# Designing a minibinder for a bacterial ParB/Sulfiredoxin protein

The target is a bacterial ParB/Sulfiredoxin domain-containing protein, or possibly one domain of it.

Target sequence: MTLNGEEHSGQGNLTMASEQQDEALEAALRQAIRAQYHFRASEQGLLAWDVRRLVRLSRDLPVQAVALGEIAELEQVHWYGHDAASPTVRSVVAHCQLMMAADLAYPILLDSAGRVMDGMHRIGKALLLGHSHIEASRFAVDPEPDYQGCDPDTLPYDD

Its site combines a nonpolar helical face (A24, L25, A28, L29), a stretch with exposed backbone (R59 to V63), a loop carrying D103, A105, Y106 and P107, and the strand residues L109, E135 and S137.

The starting binder has 63 residues: RRIDLSRMSPEELDRFIEEFDRRLREEPGAPIDRSAKMKVSALKAAGYPGAERALERFRRQRR

The predicted pose of the binder on its target:
């Protein structure tokens, strides 16, 4: 709500109860790290990275503007195909809702080859808004996966 | 520096935002690390004053 960028009574918000600000901050932090794992297919089976570990490892990387036209994965099947979900109307709408909920202030994360490790829905939102660039950080050396040959249903998840 | 926003007072969070914005003003175009950018972005989403202005300055400097 306060994220609408509308009017502002930001000074009035400073006089609000600290409990309300604590709840908003917790929600914002959850929004910043929505996925717990990043997955990739490989010859070794499914690879998984704990996204919180990726956030930790990327903390000192600079944030740069990256041209959306250079993100090659936009030209590849990403959420669908092979063993993945089918692009039904409901599935497409679910992805659109995630794009609409995305906050572009949070930089995306790229591996050393420029593949997206976190933030594909933010990229989708930037494209819908007609932007040419998106804020990103990029690993120089790719972190090792936390799991190889894994079944996503067996991985530990936080509540 | 390791900063845990969830353990900081509102005054400490305001100072964090001001320090971020001050560095943008004094060192335009200097590299800003991902951790700092993520934290100010979360503070903007949480409604903290000054975070919106700081993020707008960041964007302008990176265009």
């Amino acid at each position: 709500m306060t994220l609408n960028g509308e009017e502002h009574s930001g000074q009035g918000n400073l006089t609000m109860a600290s409990e309300q600000q604590d709840e908003a901050l917790e929600a914002a932090l959850r929004q910043a790290i929505r996925a717990q794992y990043h997955f990739r297919a490989s010859e070794q089976g499914l690879l998984a990275w704990d996204v919180r570990r990726l956030v930790r490892l990327s903390r000192d990387l600079p944030v740069q503007a990256v041209a959306l036209g250079e993100i090659a994965e936009l030209e590849q099947v990403h959420w669908y195909g092979h063993d993945a979900a089918s692009p039904t109307v409901r599935s497409v709408v679910a992805h659109c809702q995630l794009m609409m909920a995305a906050d572009l202030a949070y930089p995306i994360l790229l591996d050393s080859a420029g593949r997206v490790m976190d933030g594909m829905h933010r990229i989708g939102k930037a494209l819908l808004l007609g932007h040419s660039h998106i804020e990103a950080s990029r690993f120089a050396v790719d972190p090792e996966p936390d799991y190889q040959g894994c079944d996503p249903d067996t991985l530990p998840y936080d509540d | 520096r390791r900063i845990d926003l969830s353990r900081m007072s509102p005054e400490e969070l305001d100072r964090f935002i001001e320090e971020f914005d001050r560095r943008l003003r004094e060192e335009p175009g200097a590299p800003i690390d991902r951790s700092a950018k993520m934290k100010v972005s979360a503070l903007k989403a949480a409604g903290y004053p000054g975070a919106e202005r700081a993020l707008e300055r960041f964007r302008r400097q990176r265009r």

It meets the target mainly through helix 2. All structures and shifts in binding described here come from computation, not measurement. Each trial alters only the binder, starting from the best design so far.

## A42→Y/R59→Y

What do tyrosines do in place of A42, which rests on target L29 and Y106, and binder R59, which grazes target E135?

Predicted affinity falls sharply, and no reliable pose emerges. Tyrosine may be too large for position 42.

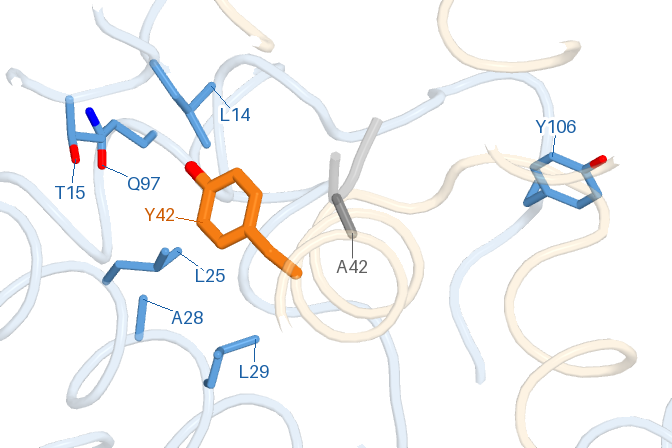
A42→Y near target L29 and Y106, with the old side chain gray, the new one orange and target residues blue. In every panel, a dashed line is a polar contact in that particular model; the text counts only contacts that most of the models share.

## R34→H/S35→Y

Early in helix 2, R34 hydrogen-bonds to the target backbone at R59, L61 and P107, and S35 at R59. Do rings suit these positions?

The predicted effect is strongly negative, with no dependable pose. The rings may crowd the close approach that backbone pairing needs.

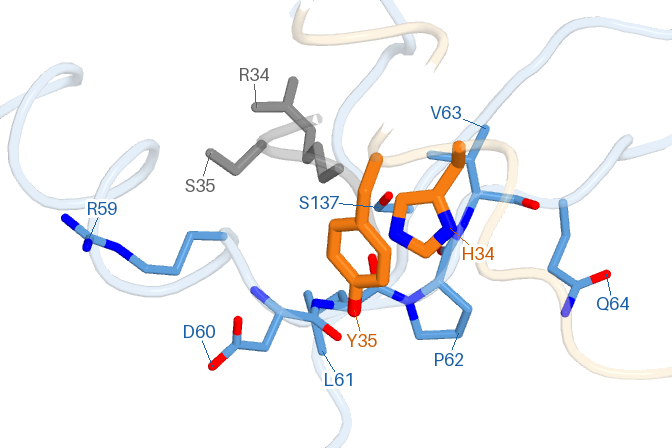
R34→H/S35→Y beside target R59 to V63.

## R2→K/L13→K/K37→M/A42→T

R2 and L13 skim the target, K37 touches target V63, A105 and P107 and pairs with E135, and A42 meets target L29 and Y106. What if all four change?

Predicted affinity rises, and the changes are carried forward. T42 hydrogen-bonds to target Y106 and adds contact with A28. M37 gives up lysine's polar bonds but still covers target V63 and P107, a nonpolar patch that plausibly suits it. K2 and K13 make little contact, though no single change can take the credit.

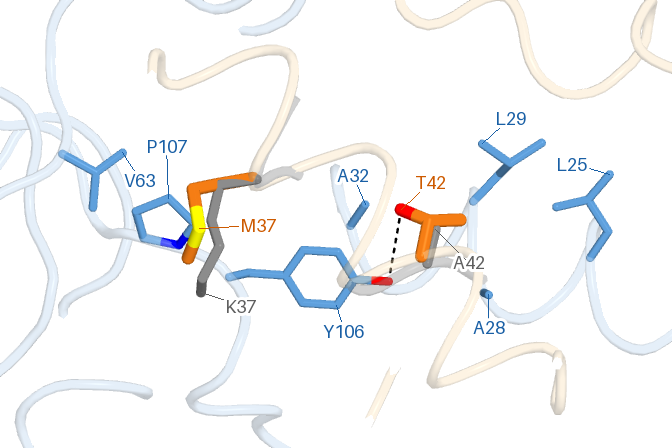
A42→T and K37→M with target A28, V63, Y106 and P107.

## M37→Q/T42→A

Can glutamine replace M37 on target V63 and P107, while alanine replaces T42 beside target Y106?

The pair is expected to reduce affinity greatly, and the binder's placement becomes uncertain. Removing the hydroxyl and putting an amide on a nonpolar patch could both contribute.

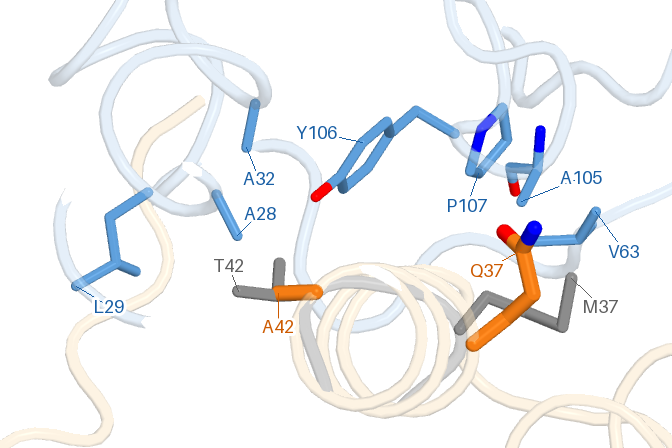
T42→A and M37→Q near target V63, Y106 and P107.

## T42→Y/K44→T

T42 bonds to target Y106, and K44 forms a salt bridge with target D103. What follows from enlarging one and shortening the other?

The variant is far inferior by the score and has no trustworthy pose. Threonine cannot keep the salt bridge, and tyrosine may again overfill position 42.

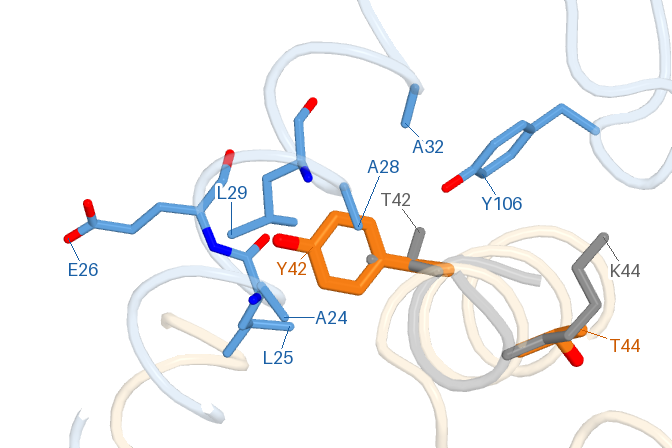
T42→Y/K44→T with target A28, L29 and Y106.

## D33→T/R34→L

D33 lies against target D60, and R34 reaches toward target R122, so each faces a like charge. What happens when both become neutral?

The predicted effect is positive, making this the best design so far. In a shifted pose, T33 still touches target D60, while L34 keeps the backbone pairing and nestles against target V55, V63 and P107. Relief of repulsion is a likely reason, at either position or both.

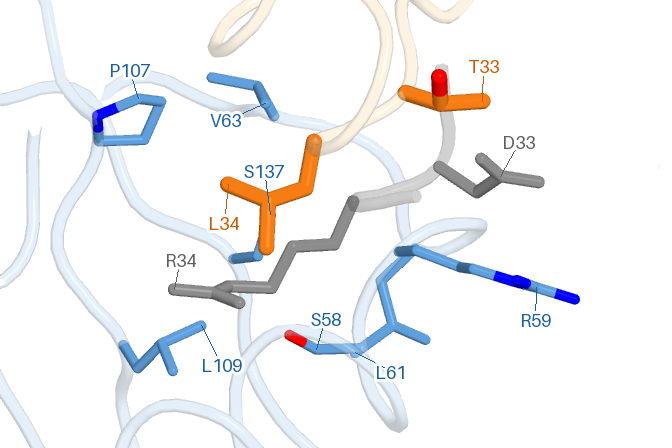
R34→L/D33→T with target S58, V63 and P107.

## M37→Y/M38→D/K39→F/T42→A

Along helix 2, M37 covers target V63 and P107, M38 and T42 meet target A28 and Y106, and K39 lies on target A24 and L25. How does rewriting this face fare?

Predicted affinity drops steeply, leaving no credible pose. Burying aspartate among the nonpolar neighbours of position 38 is one plausible cost.

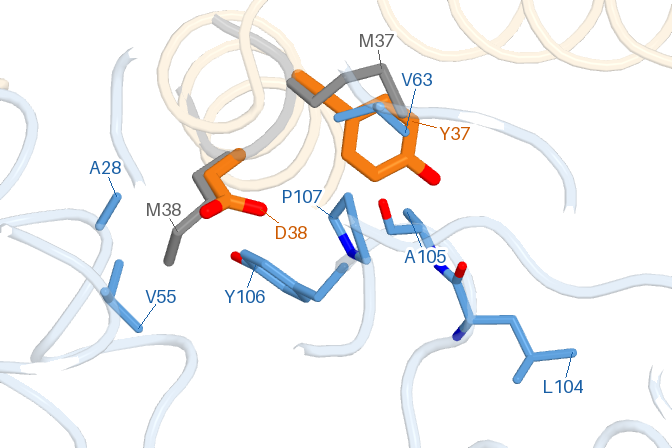
M38→D and M37→Y among target V55, V63 and Y106.

## S6→V/R7→P/M37→F/L55→I

S6 has no steady partner, R7 pairs with target E23, M37 covers target V63 and P107, and L55 brushes target A105. What do these nonpolar replacements bring?

They are expected to reduce affinity substantially. F37 keeps methionine's partners and adds target E135, while P7 trades the salt bridge for contact with target Q21. The pose shifts and T42 loses its hydrogen bond to target Y106, so lost polar bonds may outweigh the new contacts.

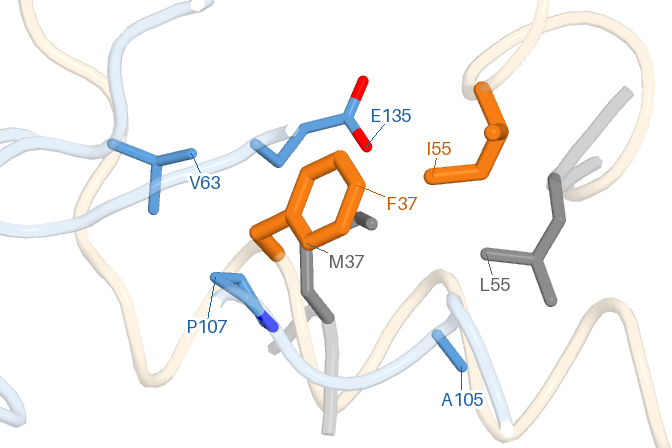
M37→F and L55→I near target V63, P107 and E135.

## I3→K/S41→K/K44→N/F58→E

I3 is peripheral, but S41 bonds to the backbone of target A105, K44 pairs with target D103, and F58 leans on target V63 and E135. Can charges be rearranged here?

The result is far inferior by the score, with its pose unresolved. Lysine may not fit serine's close quarters, and glutamate may repel target E135.

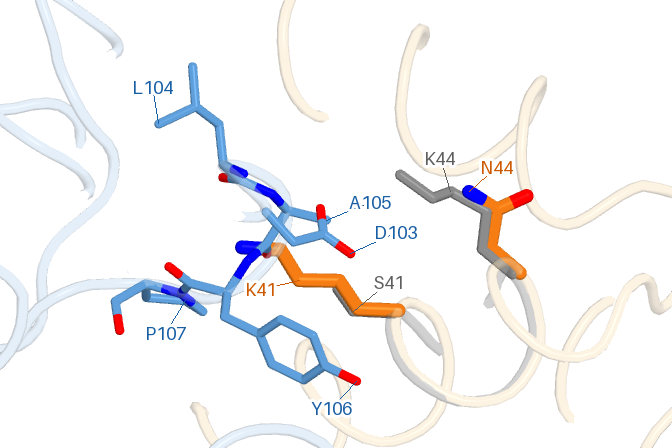
S41→K and K44→N beside target D103, A105 and Y106.

## I32→E/K39→F

Loop residue I32 pairs its backbone with target V63, and K39 contacts target A24 and L25. How do an acid and a ring compare?

Predicted affinity falls a long way. With no reliable pose, the contacts cannot explain why.

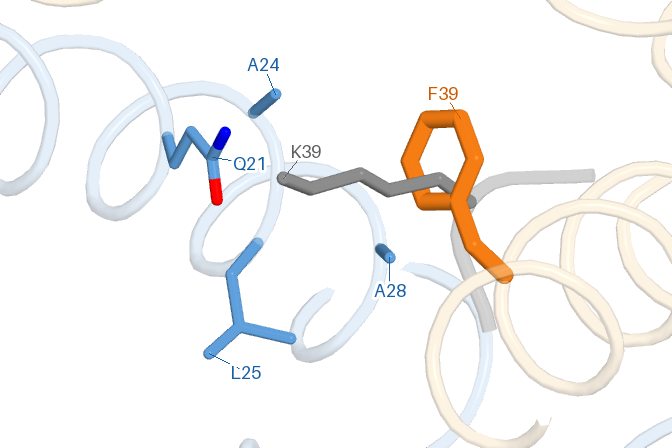
K39→F near target A24 and L25.

## L5→W/I32→Y

L5 lightly touches target A24 and A27, while I32 bonds to target V63. Is there room for aromatics at both?

The predicted effect is heavily negative, and no convincing complex results. The added bulk may disturb the binder's loops.

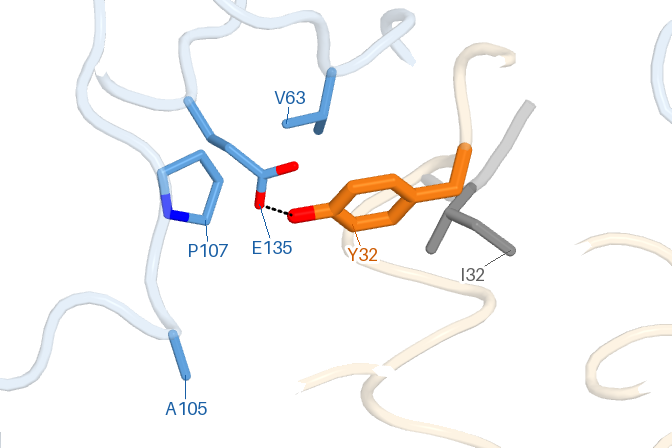
I32→Y with target V63 and P107.

## T33→Y/T42→L

What if larger residues replace T33, against target D60, and T42, bonded to target Y106?

Predicted affinity falls. The pose shifts, Y33 spreads over target D60, L61 and P62, and L42 touches target A28, L29 and Y106. That packing probably fails to repay the lost hydrogen bonding at position 42.

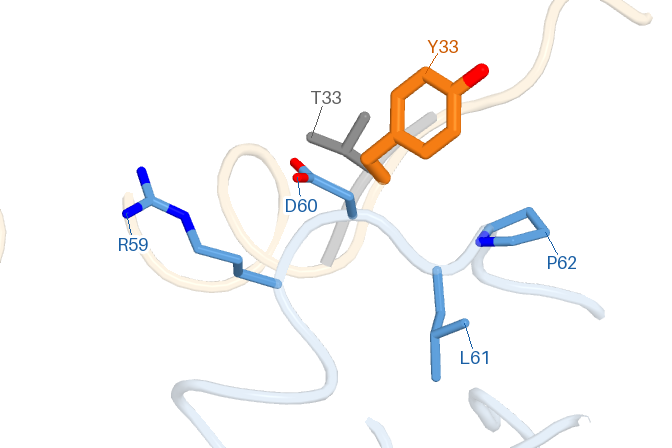
T33→Y beside target D60, L61 and P62.

## L5→K/I32→F

How do lysine and phenylalanine serve where L5 skims target A24 and A27 and I32 pairs with target V63?

This design is much inferior by the score. Neither new residue holds a steady contact, and in the shifted pose F58 also leaves target V63. The side chain at 32 may help position its backbone for pairing.

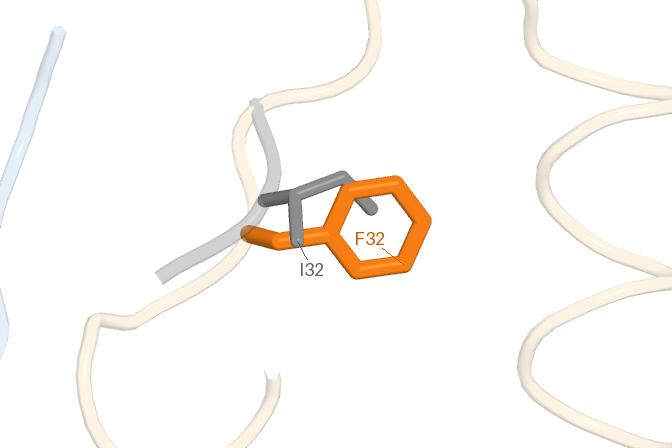
I32→F in the binder.

## S6→V/L34→Q

S6 lacks a steady contact, while L34 lies among target V55, S58, R59, V63 and P107. What does switching their polarity do?

Predicted affinity is essentially unchanged, and neither change is kept. The pose shifts, with V6 only grazing the target. Q34 loses some packing and a backbone bond but hydrogen-bonds to target S137, perhaps an even trade.

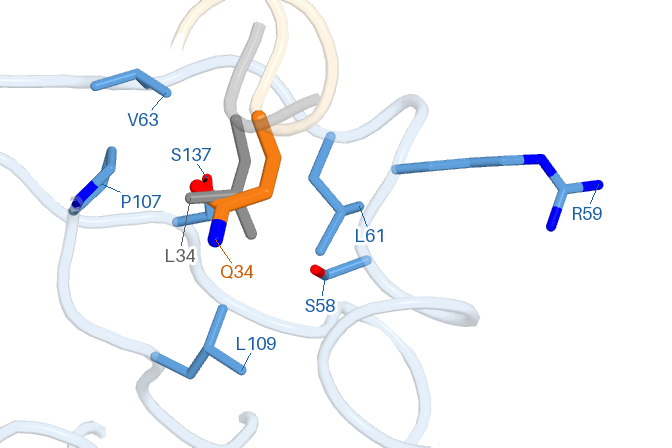
L34→Q with target S58, P107 and S137.

## L34→R/F58→Y

L34 pairs with the target backbone at R59 and L61, and F58 in helix 3 meets target V63 and E135. What if arginine returns and the ring gains a hydroxyl?

The changes are expected to enhance affinity, and both are kept. As the pose shifts, Y58 hydrogen-bonds to target E135, and R34 regains its bond to the backbone of target P107 despite nearby R122. These bonds may explain the gain. Arginine's return also hints that D33→T was the useful half of its earlier pair.

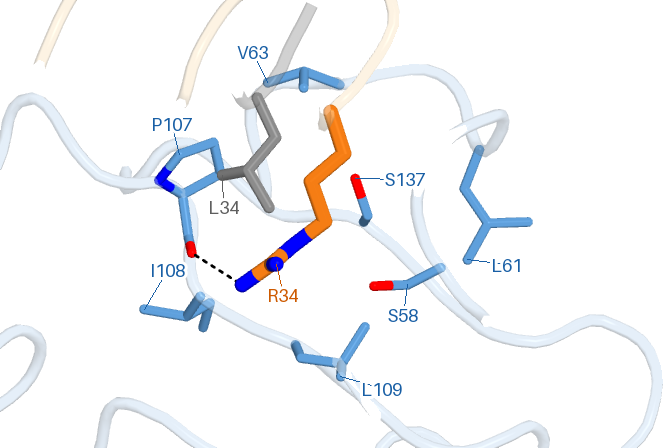
L34→R among target P107, L109 and S137.

## E18→R/I32→P/R34→I/T42→A

E18 has no steady target partner, whereas I32, R34 and T42 bond to target V63, P107 and Y106, respectively. How does replacing all four turn out?

Predicted affinity declines sharply. P32 and I34 retain backbone pairing in a shifted pose, but I34 lacks the bond to target P107, and A42 loses steady contact. The missing side-chain hydrogen bonds are a likely cost.

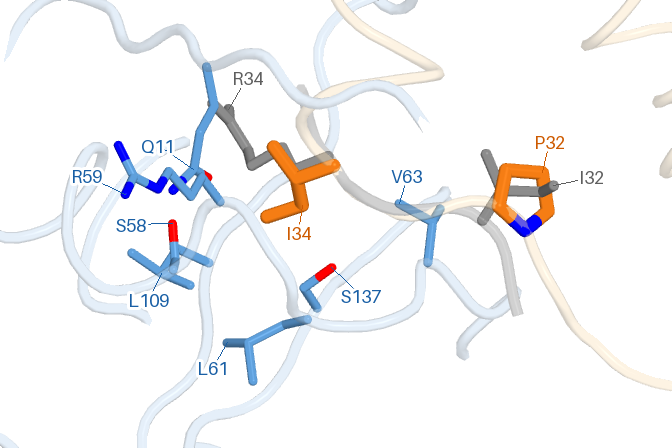
R34→I and I32→P near target L61, V63 and S137.

## M37→Q/L43→F/K44→E/L55→R

M37 covers target V63 and P107, K44 pairs with target D103, and L43 and L55 sit at the interface's edge. What comes of changing them together?

The predicted effect is strongly negative, with no settled pose. E44 would face a like charge in target D103, one of several possible causes.

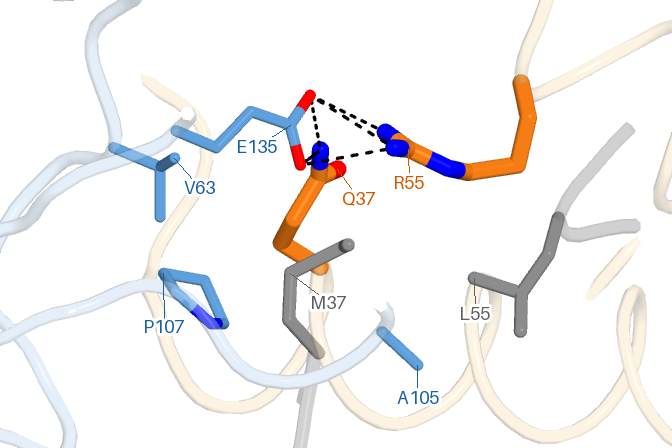
M37→Q and L55→R with target V63, A105 and P107.

## S6→F/I32→Q/T33→H/A46→V

S6 brushes target L25, I32 and T33 meet target V63 and D60, and A46 lies against target A24 and L25. How does the site receive these replacements?

They are expected to reduce affinity greatly, and the pose is uncertain. Valine may crowd the target helix, though the loop changes could matter as much.

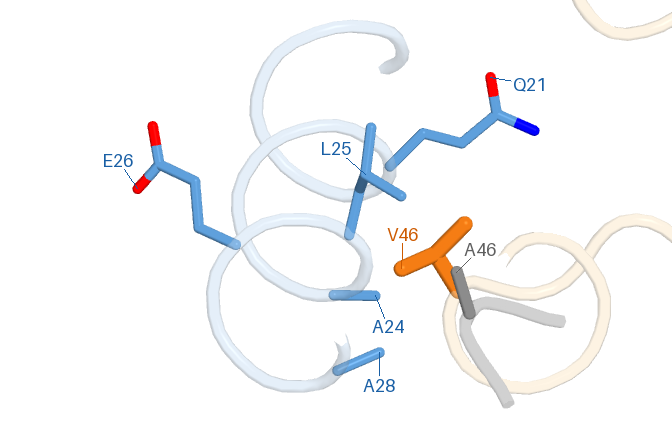
A46→V beside target A24 and L25.

## K2→R/Y58→F

K2 grazes target R59, and Y58 bonds to target E135. What does restoring the starting residues do?

The variant is inferior by the score. F58 rests on target V63 and E135 without the hydrogen bond, while R2 brings its charge close to target R59. Either could account for the loss.

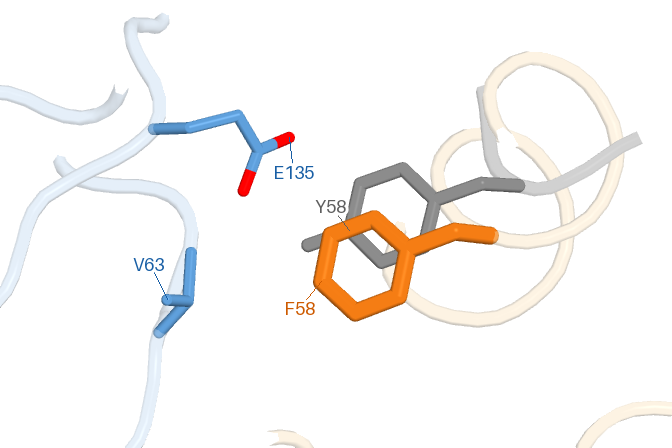
Y58→F with target V63 and E135.

## The resulting design

The overall best design carries R2→K/L13→K/D33→T/K37→M/A42→T/F58→Y. It is far superior to the start by the score, and its interface is confidently predicted.

Final sequence: RKIDLSRMSPEEKDRFIEEFDRRLREEPGAPITRSAMMKVSTLKAAGYPGAERALERYRRQRR

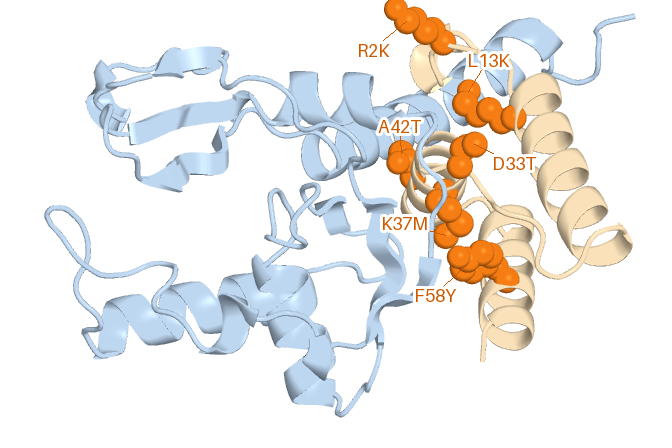
The final complex, with the target pale blue, the binder pale orange and side chains that differ from the start as orange spheres.

## What does this target want from a binder?

Because changes came in groups, preferences at single positions are inferences. The predictions favor a binder whose backbone at 32, 34 and 35 pairs with target V63, L61 and R59. They favor isoleucine at 32 and a neutral threonine at 33, beside target D60. Position 34 accepts leucine or glutamine, though the best design uses arginine to bond to the backbone of target P107.

Along helix 2, the predictions favor methionines at 37 and 38 for nonpolar packing, small hydroxyl side chains at 41 and 42 for target A105 and Y106, lysine at 44 for target D103, and alanine at 46 against the target helix. In helix 3, tyrosine at 58 offers a hydrogen bond to target E135.

The predictions disfavor designs that replace I32, put bulky residues at 41 or 42, remove the hydroxyl of T42, place an acid at 38 or 58, or give up the positive charge at 44.